# Nanobody mutations against BH1044 from Halalkalibacterium halodurans

The nanobody covered a stretch of β-strands on the BH1044 protein, where valines and aromatic side chains lay among acidic residues, and reached onto the neighbouring loops. Its CDR2 and framework rested on the strands, while CDR1 and CDR3 extended toward the loops. All structures and binding outcomes here were computed, not measured.

Target sequence: MTKDDPAIVYVYEQEGKPVGVFSFLKQASWFLDFFYIDVSTIGNGYGRKMWHEMIACAKKENISSFLIESDPNAEPFYKKMGAHRIGETPSSVFANRMLPLLKVDVN

Starting nanobody: QVQLVESGGGLVQAGGSLRLSCAASGSISSMRNVGWYRQAPGKQRELVAAIFRNGFTFYADSVKGRFTLSRDNAKNTVYLQMNSLKPEDTAVYYCNVALYGSYWGQGTQVTVSS

Predicted starting complex, target first:
Amino acid sequence: MTKDDPAIVYVYEQEGKPVGVFSFLKQASWFLDFFYIDVSTIGNGYGRKMWHEMIACAKKENISSFLIESDPNAEPFYKKMGAHRIGETPSSVFANRMLPLLKVDVN
Amino acid sequence: QVQLVESGGGLVQAGGSLRLSCAASGSISSMRNVGWYRQAPGKQRELVAAIFRNGFTFYADSVKGRFTLSRDNAKNTVYLQMNSLKPEDTAVYYCNVALYGSYWGQGTQVTVSS
Repeated sequence: MTKDDPAIVYVYEQEGKPVGVFSFLKQASWFLDFFYIDVSTIGNGYGRKMWHEMIACAKKENISSFLIESDPNAEPFYKKMGAHRIGETPSSVFANRMLPLLKVDVN
Repeated sequence: QVQLVESGGGLVQAGGSLRLSCAASGSISSMRNVGWYRQAPGKQRELVAAIFRNGFTFYADSVKGRFTLSRDNAKNTVYLQMNSLKPEDTAVYYCNVALYGSYWGQGTQVTVSS
């Protein structure tokens, strides 16, 4: 991938095995466009570890903040990691669906 | 308005192959991320493979080397070629455009017999 692409994709590995993947998308603002960690790692703190690695990646990419059009079920996780709700936004995928809009400040 | 329809599942013997299709209707961009997920009875839905806007592909370790994603932007369709199938690949397979865990289609059943 290159910095000139509208999307940046990272694979999160444990012991050389891919266990997660995340992606940033640049539009008018930066968005977290994909964030998945393997279900076998849930409950062992790997979600938090992957989040911290993602923040480090955002710093490397000079992303000072990014937005999340959050699945309602994932909102508690994102808030626990430091995201804050700034409103609602129409889904970019499904008509007539409003999603929580969250913001993450990268420091 | 996007509708995702999975097809191509079936019954196959171990070692066999199947090709799944994820067809989208409506205004979905050919550059959007598309993930294939699977769910076996009694288990959580898991990501199997994903193709991203920039063409990058991700594969879960359990399918790497056996499954291959491809995209036909003109047809707005993503394919999952599944080779060397094993009984543990038995599941309902779903495609989704990421981040929207509340919207799943009917999926397509893949059953791999020994």

Numbering runs sequentially along each chain and follows no antibody scheme. Target residues are always marked as such, and all others belong to the nanobody. Each design was made from the best design so far and compared with it.

## The CDR loops over the target's strands and acidic residues

L99→Y replaced a CDR3 leucine that rested against target D33 and F34. Predicted binding was about the same, and the mutation was not kept. The tyrosine lay against target F35 and Y36, while neighbouring Y100 lost contact with target V93, F94 and L99. The gains and losses may have cancelled.

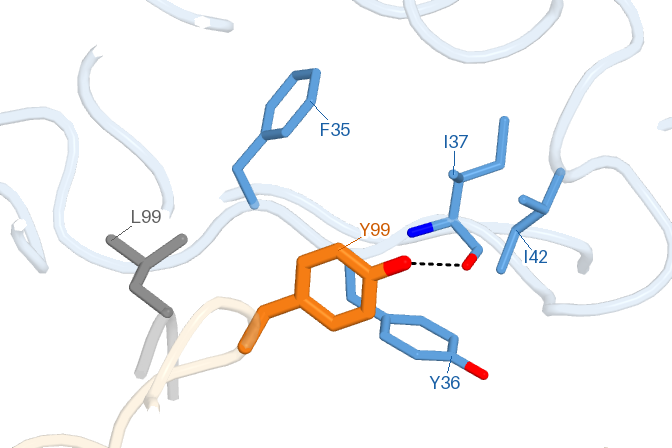
L99→Y near target F35 and Y36, with the old binder laid onto the new pose, the old side chain gray, the new one orange and target residues blue. Dashes in these pictures mark polar contacts in a single prediction; the discussion ignores those that don't recur across predictions.

In CDR2, R53→P changed an arginine that touched target L25. This design was predicted to bind better and became the best design so far. Proline sat against target A7. Its compact, nonpolar ring plausibly suited that small side chain, and may also have steadied the loop.

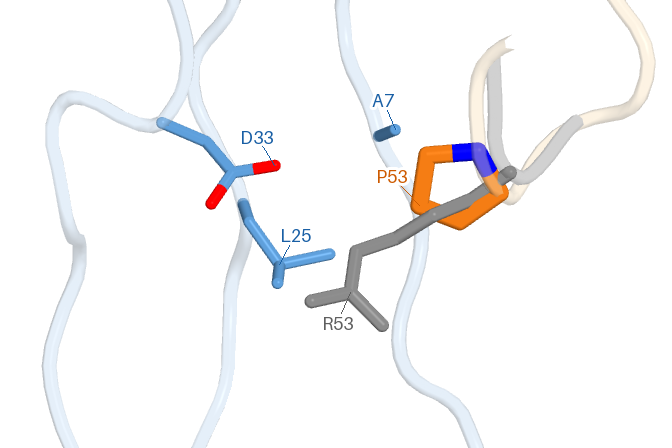
R53→P with target A7, L25 and D33.

S102→G removed a CDR3 side chain that hydrogen-bonded to target D71 and N73, at a position whose backbone also bonded to target D71. Predicted binding was weaker. Glycine held no steady contact, and a new bond from S29 to the backbone of target S92 did not compensate. Losing the hydroxyl and loosening the backbone probably both mattered.

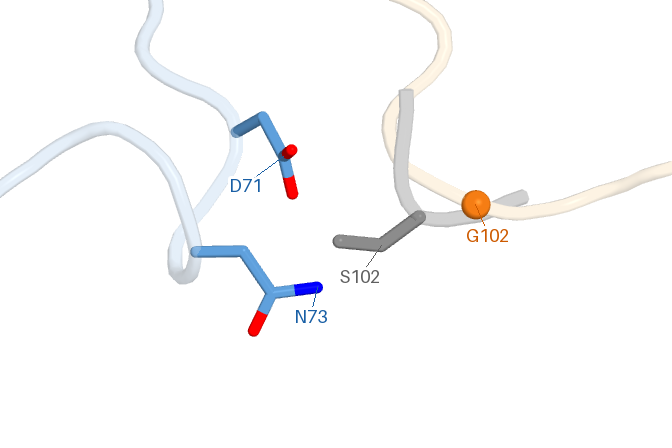
S102→G beside target D71 and N73.

N33→L + P53→I altered two loops. N33, in CDR1, had hydrogen-bonded to target D33 and touched target F34, while P53 had met target A7. The pair was predicted to bind far worse. Leucine kept only the contact with target F34, isoleucine found no stable partner, and R32 lost its bond to target S92. Leucine cannot replace an amide's hydrogen bonds, but the loss could not be assigned to either mutation alone.

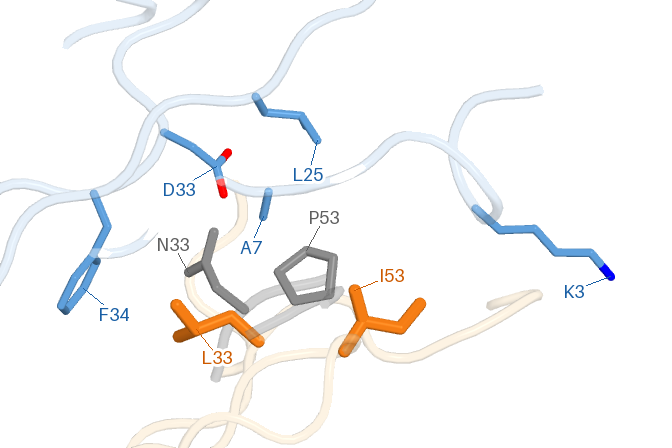
N33→L + P53→I with target A7, L25, D33 and F34.

V97→L + S102→A changed the CDR3 valine lying against target V93 and the serine bonded to target D71 and N73. Predicted binding weakened. Leucine still touched target V93 and alanine kept the backbone bond to target D71, but the side-chain bonds vanished, as did the contact of P53 with target A7. As with glycine, the missing hydroxyl was a likely cause, though leucine may have contributed.

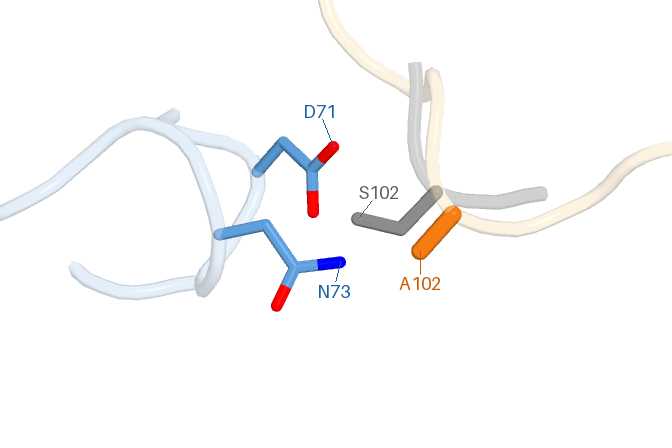
The S102→A mutation beside target D71 and N73.

Y103→V shortened a CDR3 residue that lay against target R97. The design was predicted to bind worse. Valine touched target F94 instead, and probably lacked the reach and flat face that let a ring lie along an arginine.

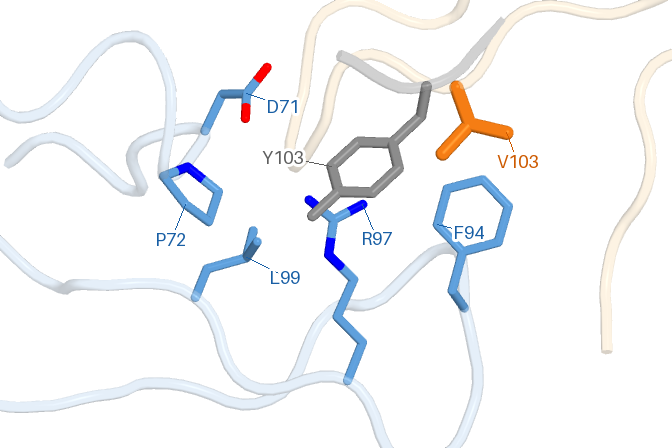
Y103→V with target F94, R97 and L99.

N54→P replaced a CDR2 asparagine that touched target A7 and hydrogen-bonded to its backbone. Predicted binding was weaker. The new proline met target P6, and P53 gained a backbone bond to target A7, but F56 lost contact with target V11. Consecutive prolines may have forced the loop into a less suitable shape.

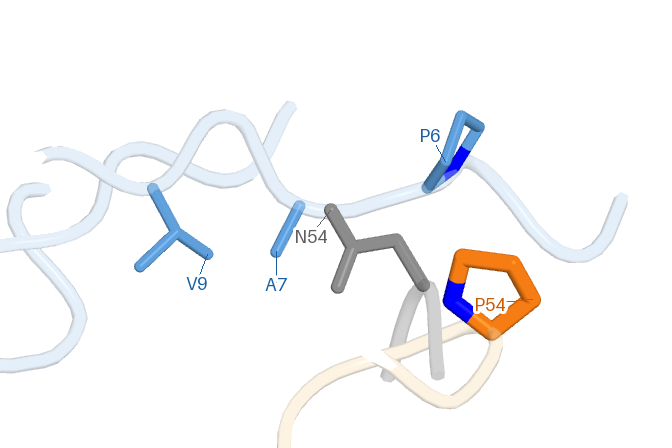
N54→P near target P6, A7 and V9.

Y103→F took only the hydroxyl from the ring beside target R97. Predicted binding was essentially unchanged, and tyrosine stayed. Phenylalanine maintained that contact and also touched target L99. Together with the valine result, this suggested that the ring mattered more than its hydroxyl.

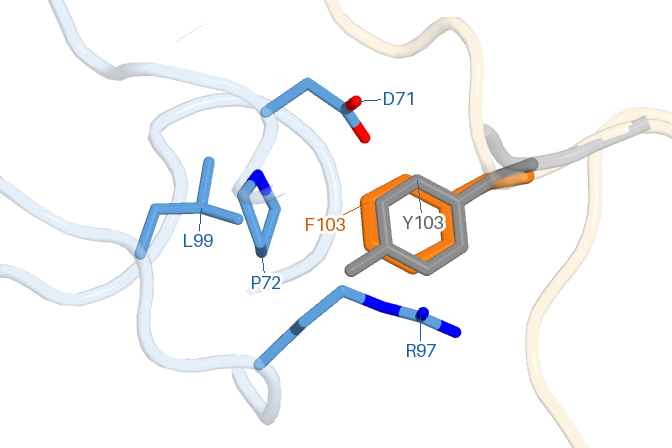
Y103→F with target R97 and L99.

F52→Y + Y103→F combined the same change beside target R97 with one in CDR2, where F52 nestled among target V9, V21, S23 and F34. This design was predicted to bind far worse, and the nanobody could not be placed reliably on the target. Because Y103→F alone had made little difference, F52→Y was the likely cause. The largely nonpolar site may have had no room for a hydroxyl.

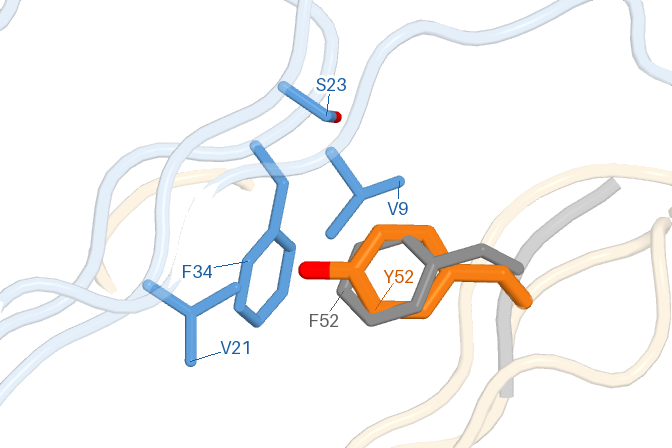
The F52→Y mutation with target V9, V21, S23 and F34.

## CDR3 and CDR1 around target D71 and D33

G101→N added a side chain to a CDR3 position that only grazed target D71. Predicted binding was stronger, and the mutation was carried forward with P53. N101 hydrogen-bonded to target D71 through its backbone. Asparagine is less flexible than glycine, so it may have helped hold the loop in position for that bond.

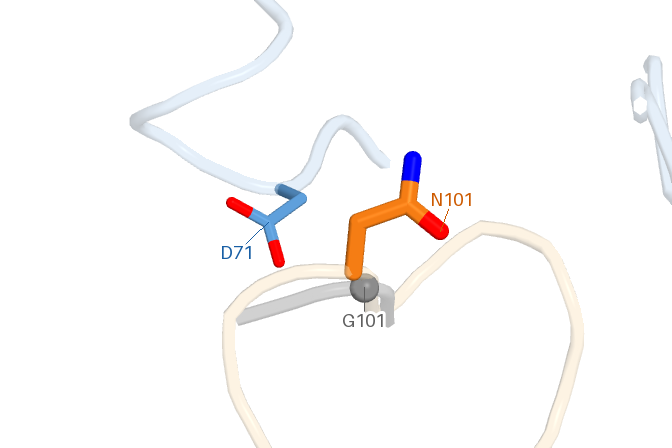
G101→N beside target D71.

N33→A + L99→N changed the asparagine that bonded to target D33 and touched target F34, along with the leucine lying against target D33, F34 and F35. The design was predicted to bind better, and both mutations joined the best design so far. A33 made a backbone bond to target D33, N99 paired backbone to backbone with the same residue, and both touched target F34. N99 also hydrogen-bonded to target Y78.

Elsewhere, Y100 bonded to target E69 and Y103 reached target F94, while V2, I28 and S29 lost contacts around target V93 and F94. The compact side chains may have let the backbones settle together, though neither mutation could take the credit alone.

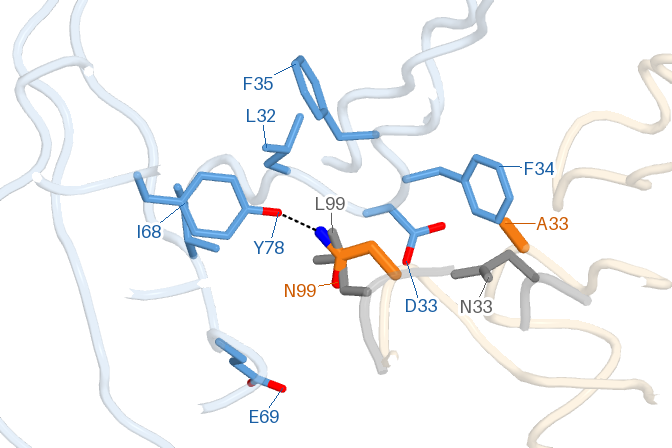
N33→A + L99→N with target D33, F34, E69 and Y78.

## CDR2 at the target's N-terminal end

N54→R lengthened the residue touching target D5 and A7. Predicted binding was weaker. Arginine formed a salt bridge with target D5 and touched target P6, but left target A7. An exposed charge pair often gains little over contact with water, and this one may not have made up for asparagine's fit.

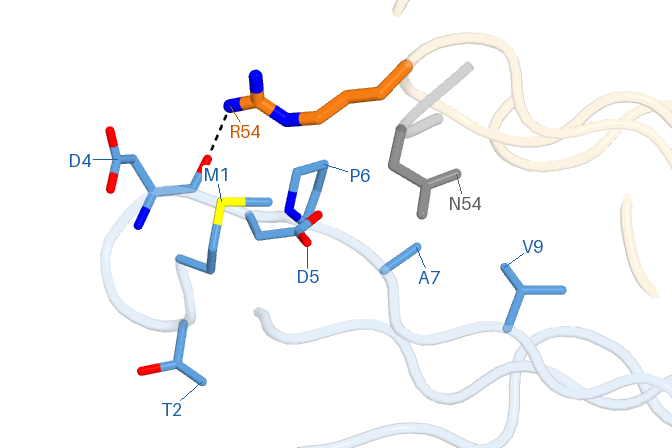
N54→R near target D5, P6 and A7.

F52→R put a charge in place of the ring among target V9, V21, S23 and F34. It was predicted to bind far worse. Arginine made salt bridges to target D5 and D33 and a hydrogen bond to target S23, but gave up the hydrophobic contacts. A33 also lost its bond to target D33, and Y37 its contact with target Y36. As with tyrosine, added polarity appeared to suit this site poorly.

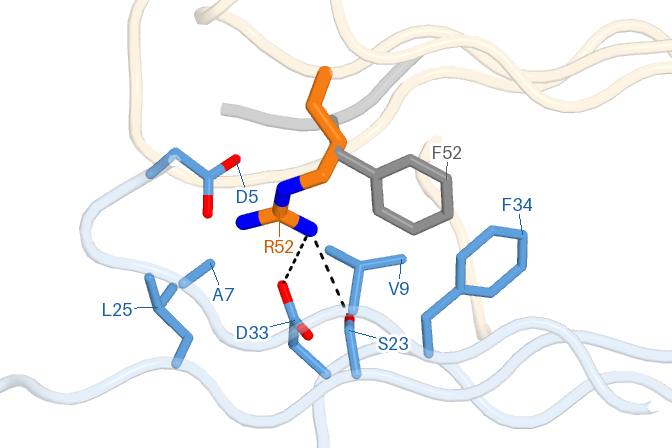
F52→R with target D5, V9, S23, D33 and F34.

## CDR1 and CDR3 near target F34

A33→I + N101→S changed the alanine that touched target F34 and made a backbone bond to target D33, together with the asparagine whose backbone bonded to target D71. Predicted binding was far weaker. Isoleucine touched target D33 and F34 without the bond, while serine bonded to target D71 through its side chain. A50 lost contact with target F34, and P53 and N54 with target A7. Bulk at position 33 may have displaced CDR2, but the serine's share was unknown.

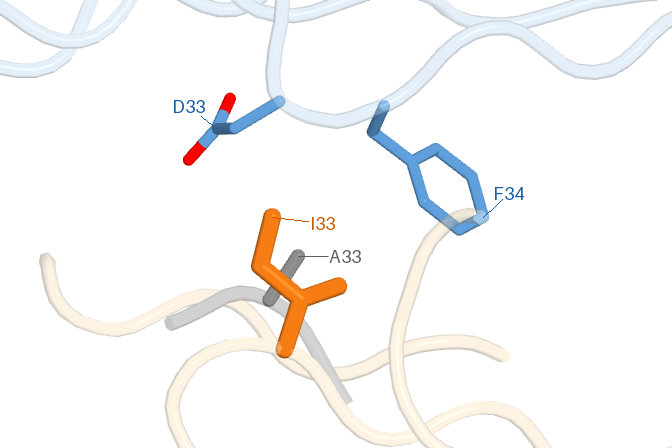
The A33→I mutation with target D33 and F34.

N99→Y replaced the residue that paired with the backbone of target D33, touched target F34 and bonded to target Y78. The design was predicted to bind worse. Tyrosine only brushed these residues and made neither hydrogen bond. It had earlier matched leucine, but probably could not reproduce asparagine's compact polar fit.

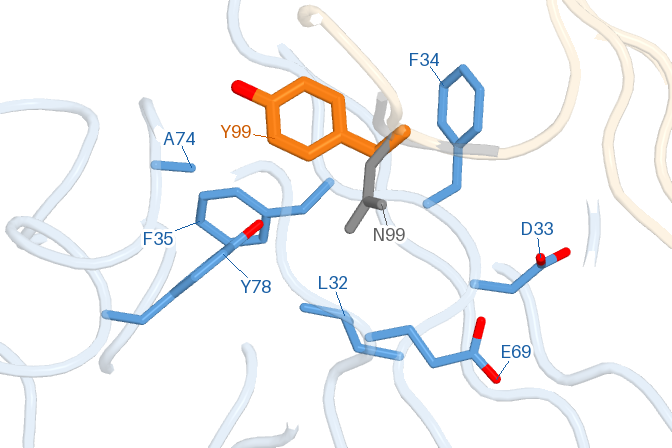
N99→Y near target D33, F34 and Y78.

N96→W + Y103→L changed a CDR3 residue in faint contact with target F94 and the ring against target F94 and R97. Predicted binding became far weaker. Tryptophan reached target F34, while leucine touched target V93 and F94 but not R97. I28 lost target V93 and N54 lost target A7. The missing ring recalled the valine result, although tryptophan's bulk could also have disturbed the fit.

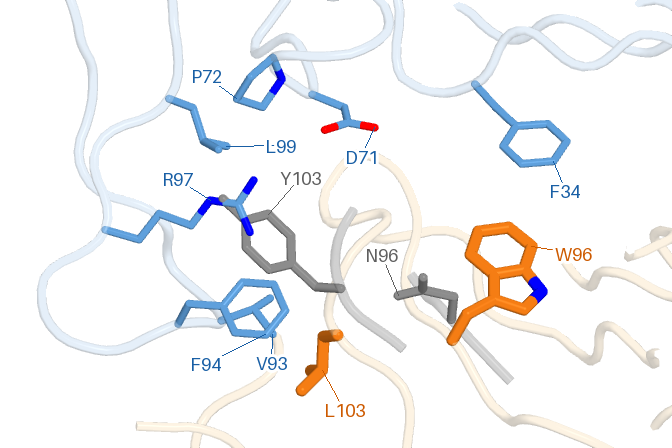
N96→W + Y103→L with target F34, V93, F94 and R97.

## CDR2 along the target's strands

N54→F placed a ring where asparagine touched target D5 and A7. The design was predicted to bind worse. Phenylalanine kept both contacts and D61 gained one with target P18, but F56 lost target V11 and I28 lost target V93. Since proline and arginine had also fallen short, the loop seemed to favor a small polar residue here.

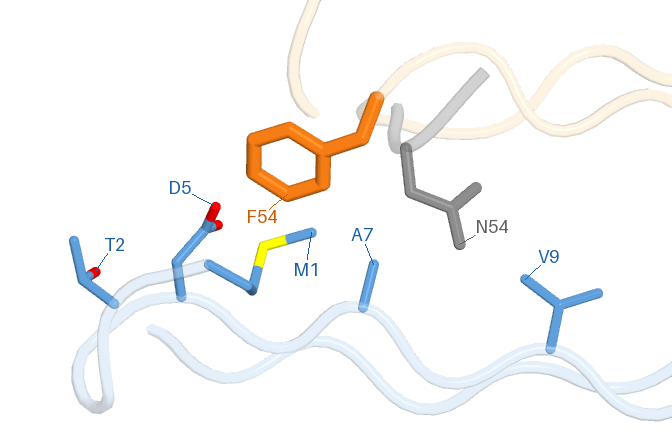
N54→F near target D5 and A7.

F58→K exchanged the ring covering target V11, P18 and V21 for a flexible, charged chain. Predicted binding was weaker. Lysine barely reached target V11 and P18, and probably left this hydrophobic patch poorly covered.

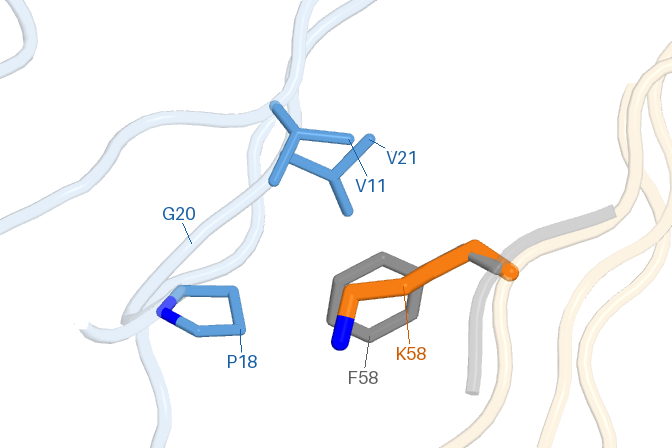
F58→K with target V11, P18 and V21.

## What the target favors

The best design overall carried N33→A + R53→P + L99→N + G101→N. It was predicted to bind far better than the starting nanobody, with moderate confidence in the modelled interface.

Final nanobody: QVQLVESGGGLVQAGGSLRLSCAASGSISSMRAVGWYRQAPGKQRELVAAIFPNGFTFYADSVKGRFTLSRDNAKNTVYLQMNSLKPEDTAVYYCNVANYNSYWGQGTQVTVSS

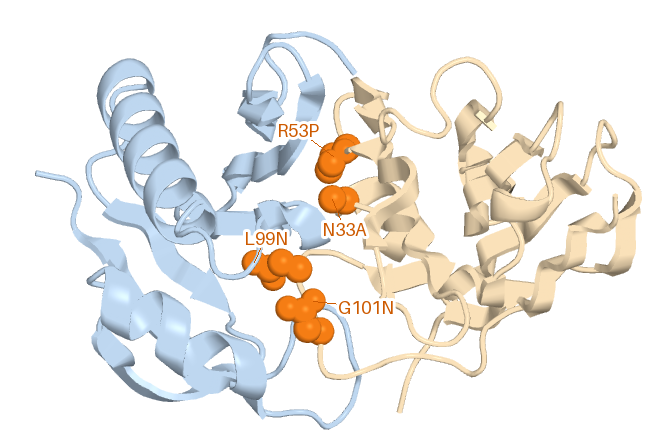
The whole final complex, with the target pale blue, the nanobody pale orange and the side chains that differ from the start as orange spheres.

The predictions favored nonpolar rings on the target's strands: F52 among target V9, V21, S23 and F34, and F58 over target V11, P18 and V21. F56 and framework Y37 and L47 extended this cover but were not varied. Near target A7, compact P53 and small, polar N54 were preferred.

Around target D33 and Y78, the predictions favored small A33 together with the amide of N99. At target D71 and N73, they favored N101 with its backbone bond and S102 with its hydroxyl. Position 103 did best with an aromatic ring against target R97, either tyrosine or phenylalanine.

The predictions argued against added polarity at 52 or 58, bulk or proline at 54, glycine at 101, and loss of the hydroxyl at 102 or the ring at 103. Large aliphatic residues at 33 also looked unfavorable, though they were tested only alongside other mutations. New salt bridges did not improve predicted binding when they displaced well-fitting contacts.